A phenylalanine on a loop marks one end of this site on a DUF1934 domain-containing protein from Paenibacillus. From there the surface runs across strands carrying both hydrophobic and charged side chains. The binder is a helical minibinder of 65 residues.

Target sequence: MSVWSPVKLQIHSVADGEKVNQQVVGEALRKGNALYIRYVEEEQLPGSEPIRNTVKITDHSVKLIRHGGVESEQTFEQGKRLPGFYRSPYSSFALSTDTKELSLSLSNLSGKISFSYDLYVFEEQSGQLSISIEIQEDQ

Starting binder: DDLLEEFKKLAKQVKKPSTFFQDIKIIAKAAVKKLKNTDSEEEKEELQELAEKLIELLKIFIKSQ

Predicted complex (target, then binder):
Amino acid sequence: MSVWSPVKLQIHSVADGEKVNQQVVGEALRKGNALYIRYVEEEQLPGSEPIRNTVKITDHSVKLIRHGGVESEQTFEQGKRLPGFYRSPYSSFALSTDTKELSLSLSNLSGKISFSYDLYVFEEQSGQLSISIEIQEDQ
Amino acid sequence: DDLLEEFKKLAKQVKKPSTFFQDIKIIAKAAVKKLKNTDSEEEKEELQELAEKLIELLKIFIKSQ
Repeated sequence: MSVWSPVKLQIHSVADGEKVNQQVVGEALRKGNALYIRYVEEEQLPGSEPIRNTVKITDHSVKLIRHGGVESEQTFEQGKRLPGFYRSPYSSFALSTDTKELSLSLSNLSGKISFSYDLYVFEEQSGQLSISIEIQEDQ
Repeated sequence: DDLLEEFKKLAKQVKKPSTFFQDIKIIAKAAVKKLKNTDSEEEKEELQELAEKLIELLKIFIKSQ
């Protein structure tokens, strides 16, 4: 039986030069050939639902999945432009991510992932982003 | 445009940026860029409405800080 284990997460995102850093406690699970990380972001606007994040990491890909206040899905694979979507109460659209670099350094439930990409919305490049996640098993 | 300048002015009032703020900025930038590149008057109206809604959301975000 697979069991989710607590982890400490340091999440650094940069969007067009603007940095956001988060330190949260989440959970991690290895299942099959994937490492799953999940954590919750508290409500961003009054009355909105919290955003539940799931990160699926395989040998060559990262998938970011959001549920709740935002519904979204983005997939990252080195050198590929892959489709996704974004949905909120105010907007819904297809998007795609053109991954420029993907780096994974993981052992069991700990390590670091990082990736950079160009984001396309409305068929226009609308941003350049990078994300890194440091994962520490919290035993 | 006037919407872009209003957005920039409001964005300076954000004290604690978040992933929500990053999302709004990226979507607004995409909408403005598409407005400049589209020939469809219907699409221009839709994108302008989106930009106005994003400004309203940013105002709410600022008040919640």

All structures and effects come from computational prediction, and none has been confirmed by experiment. Each variant is compared with its parent, the best design so far, and every changed position belongs to the binder.

## Variant 1

With L to M at position 50 and S to Y at position 64, both in helix 3, predicted binding is reduced. The new side chains keep the old partners, target F122 and P46 respectively. Elsewhere, binder F20 leaves target L45 and binder K33 leaves target E124 and Q125, suggesting a small shift in fit.

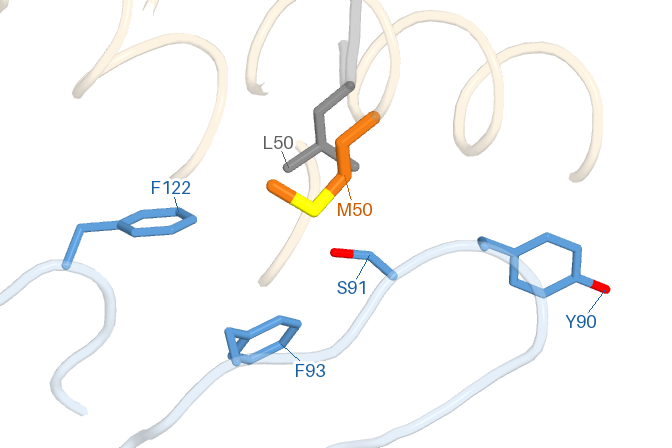
L to M at position 50 near target Y90, F93 and F122, with the old side chain gray, the new one orange and target residues blue. These views use one predicted model apiece and draw its polar contacts as dashes; the text goes by what most predictions agree on, which may be fewer bonds.

## Variant 2

Changing Q to L at position 22 and I to G at position 27, in helix 2, leaves predicted binding essentially unchanged. L22 gives up hydrogen bonds to target S13 and the E18 backbone but still lies against A15 and V20. G27 loses most of the packing on target Y86 and F93, while a new hydrogen bond from binder D23 to Y86 may compensate. The parent is kept.

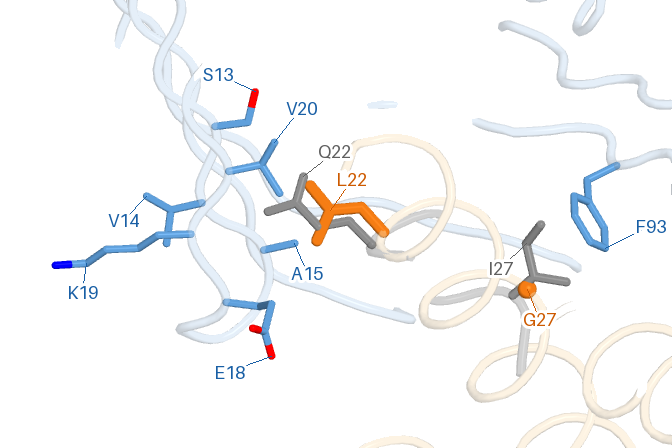
Q to L at position 22 and I to G at position 27, with target S13, A15, V20 and F93.

## Variant 3

Together, F to R at position 21, K to N at position 25, K to L at position 34 and L to M at position 57 give a large predicted loss. In the parent, F21 and K25 engage target E18, K34 meets F122 and E124, and L57 covers Y90. The variant cannot be placed reliably, so contacts cannot explain the result.

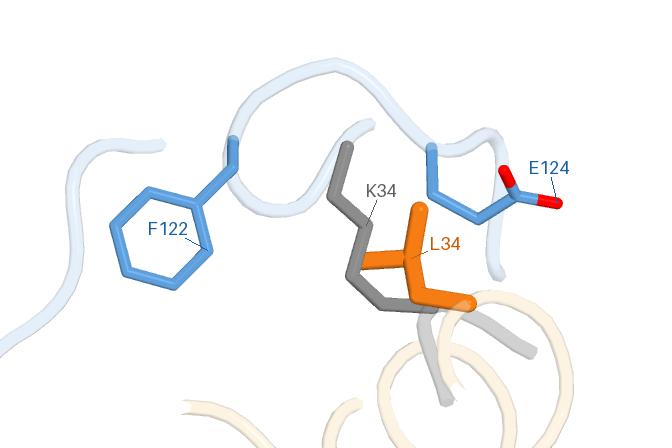
K to L at position 34 beside target F122 and E124.

## Variant 4

Predicted binding is unchanged by F to V at position 20 and F to H at position 61. V20 still rests on target Q44 and L45 and adds E43, whereas H61 leaves L45 and only grazes P46. Neither phenylalanine appears essential, but the changes are not retained.

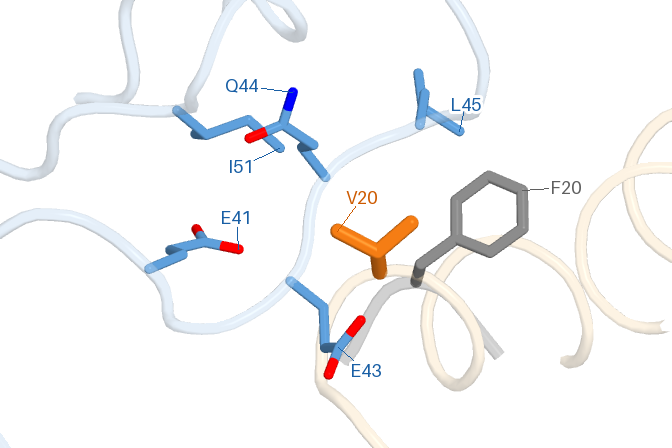
F to V at position 20 beside target E43, Q44 and L45.

## Variant 5

With A to G at position 30 and K to R at position 34, predicted binding is improved. R34 keeps lysine's packing on target F122 and E124 and adds a salt bridge to E124. G30 has only light contact where alanine met V121 and F122, but neighbouring binder A31 now reaches F122. The missing methyl group may let helix 2 settle against this loop, although the two effects cannot be separated. Both changes carry forward.

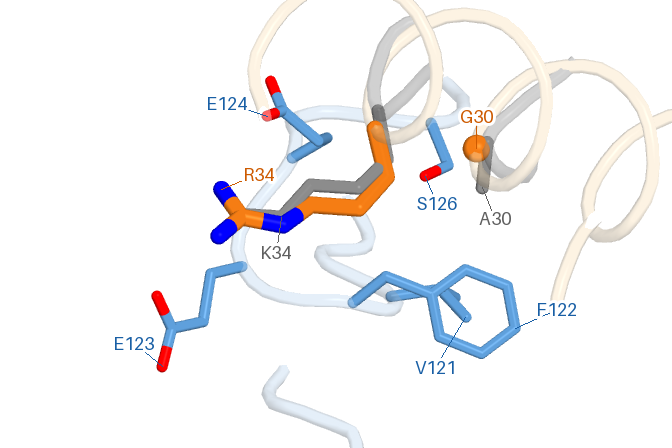
K to R at position 34 and A to G at position 30, with target V121, F122 and E124.

## Variant 6

Changing T to R at position 19 and F to P at position 20 has no clear effect on predicted binding. R19 loses threonine's hydrogen bond to target E41 and sits near the like-charged target R66. P20 preserves contact with Q44 and L45 and adds E43, plausibly because proline is tolerated at the start of a helix. The parent stands.

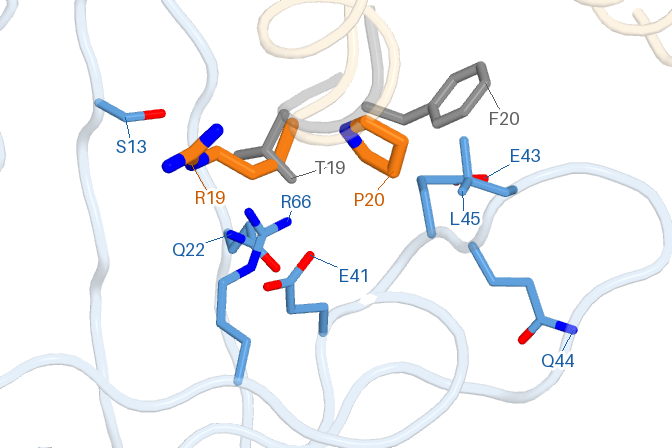
T to R at position 19 and F to P at position 20, with target E41, Q44, L45 and R66.

## Variant 7

The pairing of I to L at position 24 with K to L at position 29 is predicted to diminish binding. Position 24, previously without a steady partner, only brushes target Y90. L29 loses lysine's salt bridge to target D16 and most of its contact with S126. Leaving D16 without a positive partner is a likely cost.

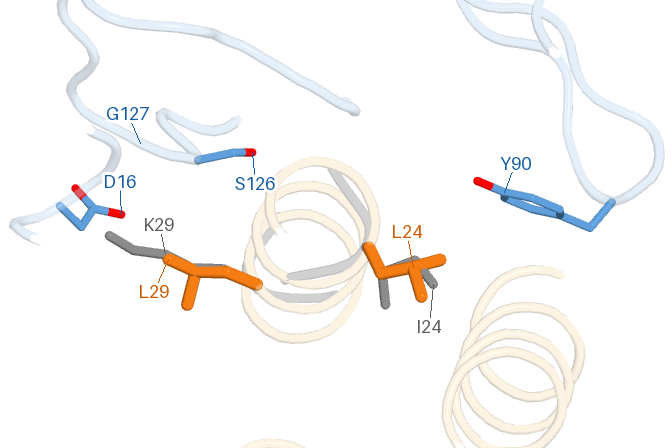
K to L at position 29 and I to L at position 24, with target D16, Y90 and S126.

## Variant 8

F to L at position 21, D to G at position 23, L to F at position 50 and K to M at position 53 produce a predicted loss. F50 extends from target F122 to S91 and F93, and M53 remains marginal. However, L21 no longer holds target E18, and G23 cannot form the salt bridge to R66. These losses may outweigh the added aromatic packing.

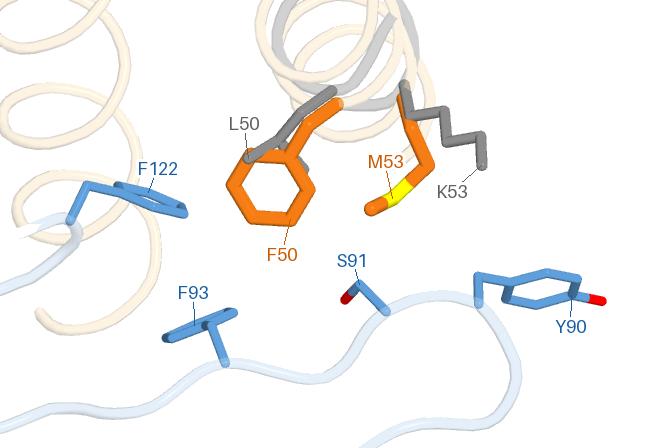
L to F at position 50 and K to M at position 53, with target Y90, S91, F93 and F122.

## Variant 9

Predicted binding is sharply reduced by K to R at position 29, K to R at position 53, L to G at position 54 and L to E at position 57. R29 keeps the salt bridge to target D16, and R53 and E57 both lie against Y90, so direct contacts explain little. Glycine may destabilize helix 3, and glutamate is probably a poorer neighbour for the tyrosine ring than leucine.

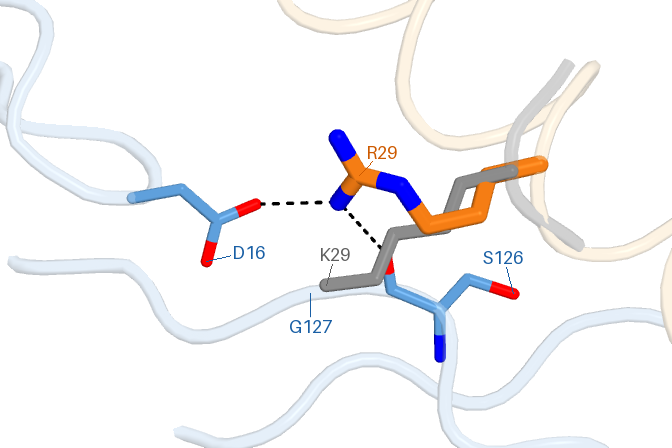
K to R at position 29 beside target D16, S126 and G127.

## Variant 10

The combination of S to T at position 18, T to R at position 19, I to R at position 26 and K to I at position 29 is predicted to boost binding. R26 takes over the salt bridge to target D16, keeps isoleucine's packing on L119 and L129, and hydrogen bonds with S126. Arginine's long stem and charged tip suit this mixed patch, and probably make the charge at position 29 dispensable. I29 still rests on S126.

R19 now forms a salt bridge to target E41 and a hydrogen bond to N53, unlike in variant 6, despite remaining near R66. T18 makes little contact. No single change can be credited, and all four enter the parent.

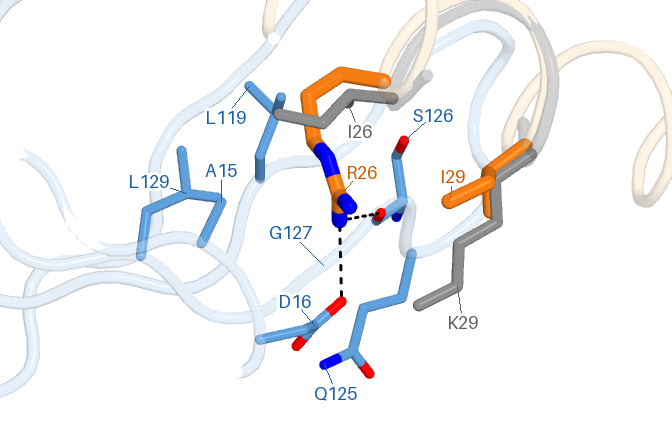
I to R at position 26 and K to I at position 29, with target D16, L119, S126 and L129.

## Variant 11

A large predicted loss follows T to V at position 18 and R to T at position 19. V18 gains packing on target Q44, and T19 hydrogen bonds to E41 and Q44, but the E41 salt bridge and N53 contact disappear. Binder Q22 also loses target S13, and binder R26 loses L129. This suggests that R19 helps seat helix 2 in this parent, though V18 may share responsibility.

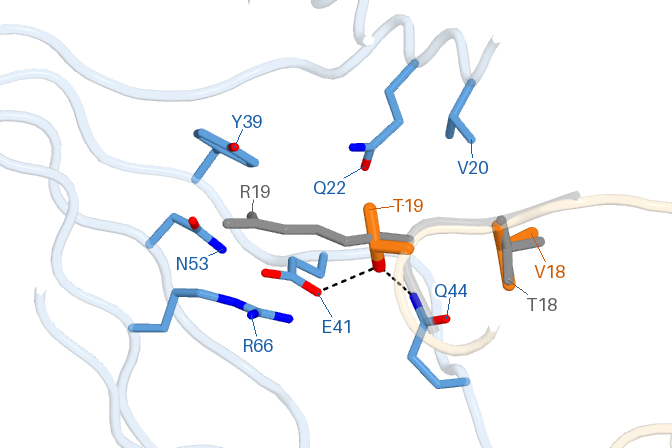
R to T at position 19 and T to V at position 18, with target E41, Q44, N53 and R66.

## Variant 12

With F to P at position 20 and F to T at position 21, predicted binding holds level. P20 trades target L45 for E43, and T21 lets go of E18, while binder Q22 picks up contacts with A15 and the E18 backbone. Both rings seem replaceable here, but the parent is kept.

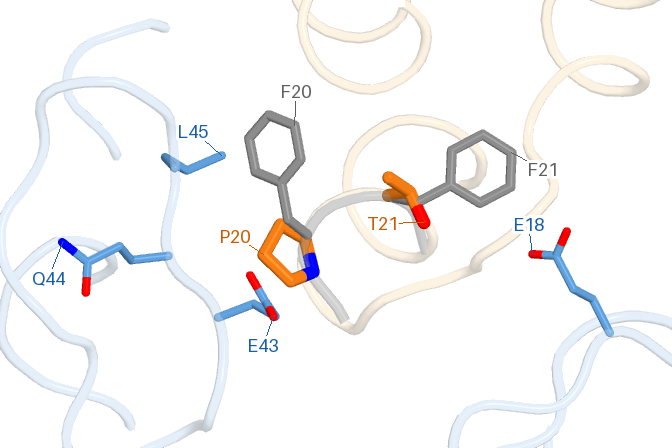
F to P at position 20 and F to T at position 21, with target E18, E43, Q44 and L45.

## Variant 13

R to T at position 19, F to E at position 20, F to L at position 21 and I to E at position 60 reduce predicted binding. T19 again offers target E41 a hydrogen bond in place of a salt bridge, and binder R26 loses its hydrogen bonds with S126. E20 keeps target L45 but not Q44, L21 leaves E18, and E60 leaves L45. The added negative charges may also sit poorly by this hydrophobic loop residue.

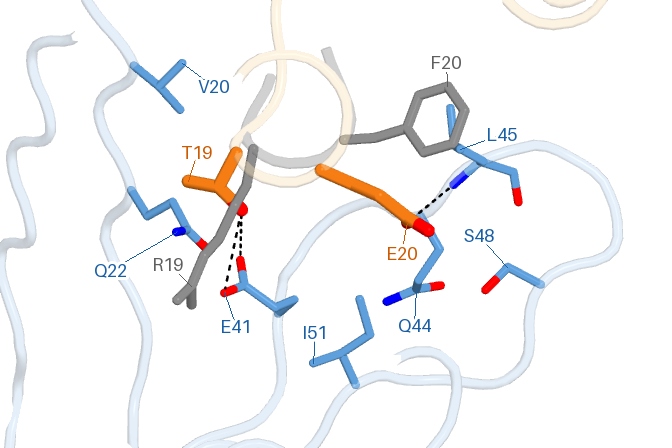
R to T at position 19 and F to E at position 20, with target V20, E41, Q44 and L45.

## Variant 14

Changing Q to N at position 22 and D to N at position 23 yields a predicted loss. The shorter N22 exchanges target S13 and V20 for A15. Neutral N23 loses the salt bridge to target R66 and the packing on Y86. Because variant 2 tolerates losing the S13 hydrogen bond, the missing charge is the likelier cause.

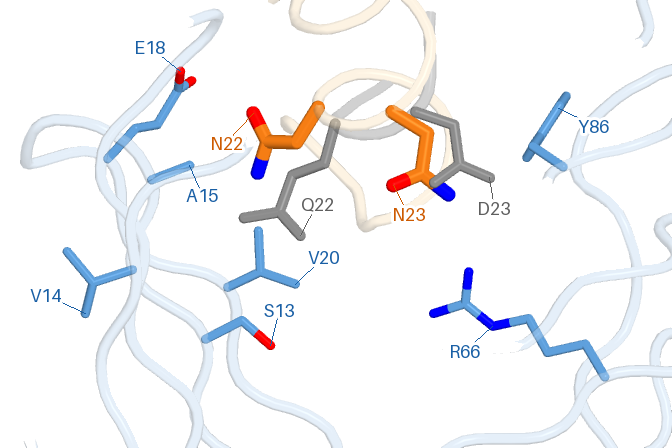
Q to N at position 22 and D to N at position 23, with target S13, A15, R66 and Y86.

## Variant 15

With R to Y at position 19, G to N at position 30, K to Y at position 33 and L to I at position 54, predicted binding is greatly reduced. No dependable binding geometry emerges, leaving the cause uncertain. Tyrosine cannot reproduce the parent's salt bridge to target E41, and asparagine may crowd the space by V121 and F122.

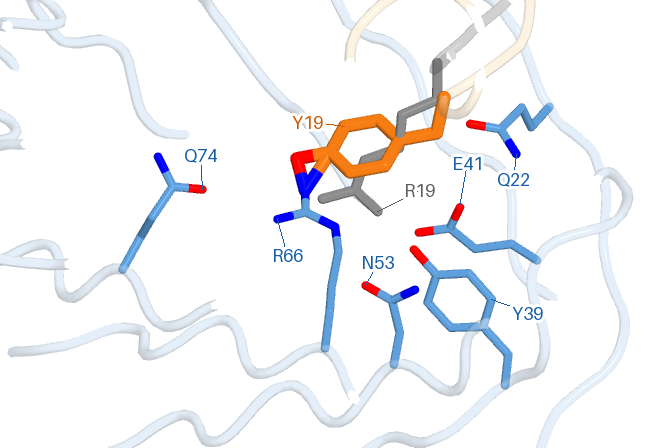
R to Y at position 19 beside target E41, N53 and R66.

## Variant 16

F to I at position 20, D to Q at position 23, R to K at position 34 and L to R at position 47 are predicted to diminish binding substantially. I20 moves from target Q44 and L45 to E41 and R66. Q23 hydrogen bonds to R66 and Q74 but carries no charge, K34 lacks the salt bridge to E124, and R47 abandons F122. Weakened charge pairing at both ends of helix 2 plausibly contributes.

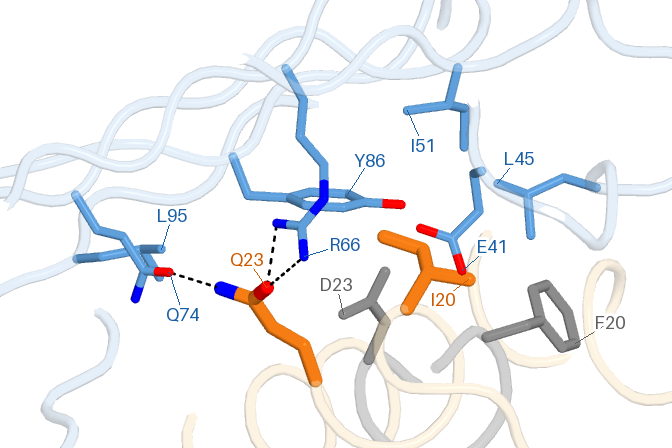
F to I at position 20 and D to Q at position 23, with target E41, L45, R66 and Q74.

## Variant 17

Predicted binding is reduced after Q to D at position 22, K to L at position 33, L to I at position 54 and F to L at position 61. D22 loses target S13 and V20, and L33 stays on E124 but drops the hydrogen bond to the Q125 backbone. I54 withdraws from Y90, and L61 scarcely reaches L45. The cost may be spread across these contacts.

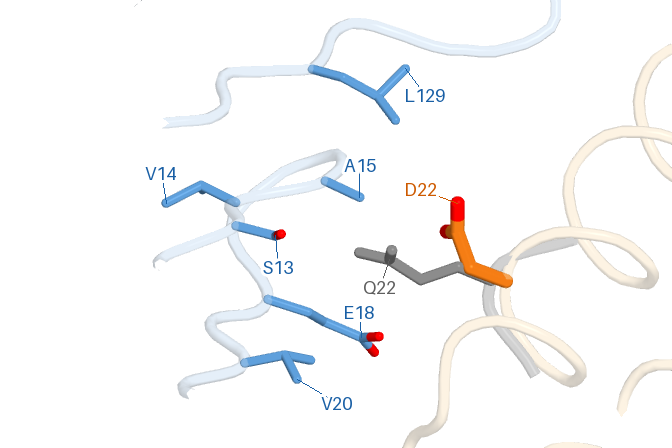
Q to D at position 22 beside target S13, A15, V20 and L129.

## Overall design

Variant 10 is the best design, with a confidently modelled interface and a large predicted gain over the start. It carries T18, R19, R26, I29, G30 and R34.

Final binder: DDLLEEFKKLAKQVKKPTRFFQDIKRIAIGAVKRLKNTDSEEEKEELQELAEKLIELLKIFIKSQ

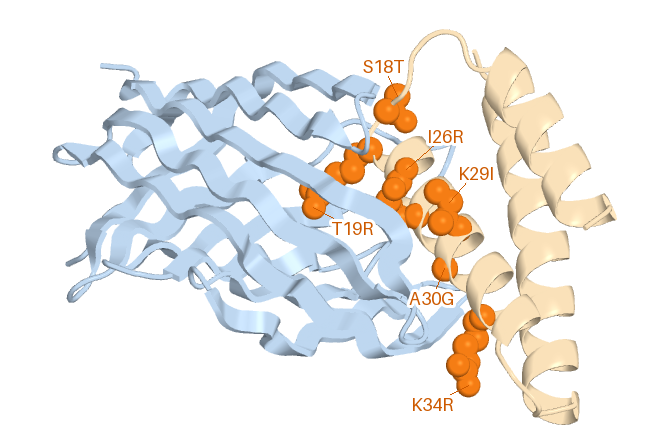
The final complex, with the target pale blue, the binder pale orange and side chains that differ from the start as orange spheres.

## What the target wants

The predictions favor a helix 2 whose charges complement the target: arginine at position 19 for E41, aspartate at 23 for R66, arginine at 26 for D16 and the adjacent leucines, and arginine at 34 for E124. Glycine at 30 accompanies a gain, and position 29 can apparently be hydrophobic once 26 serves D16. On helix 3, the favored design keeps leucines at 47 and 50 against target F122, and at 54 and 57 against Y90. Positions 20 and 21 tolerate some smaller side chains.

The changes to avoid are those that recur in predicted losses: neutralizing D23, replacing R19 once it pairs with E41, shortening Q22, and introducing charge at the hydrophobic positions 47, 57 or 60. Each is seen only alongside other changes, so its individual weight remains an inference.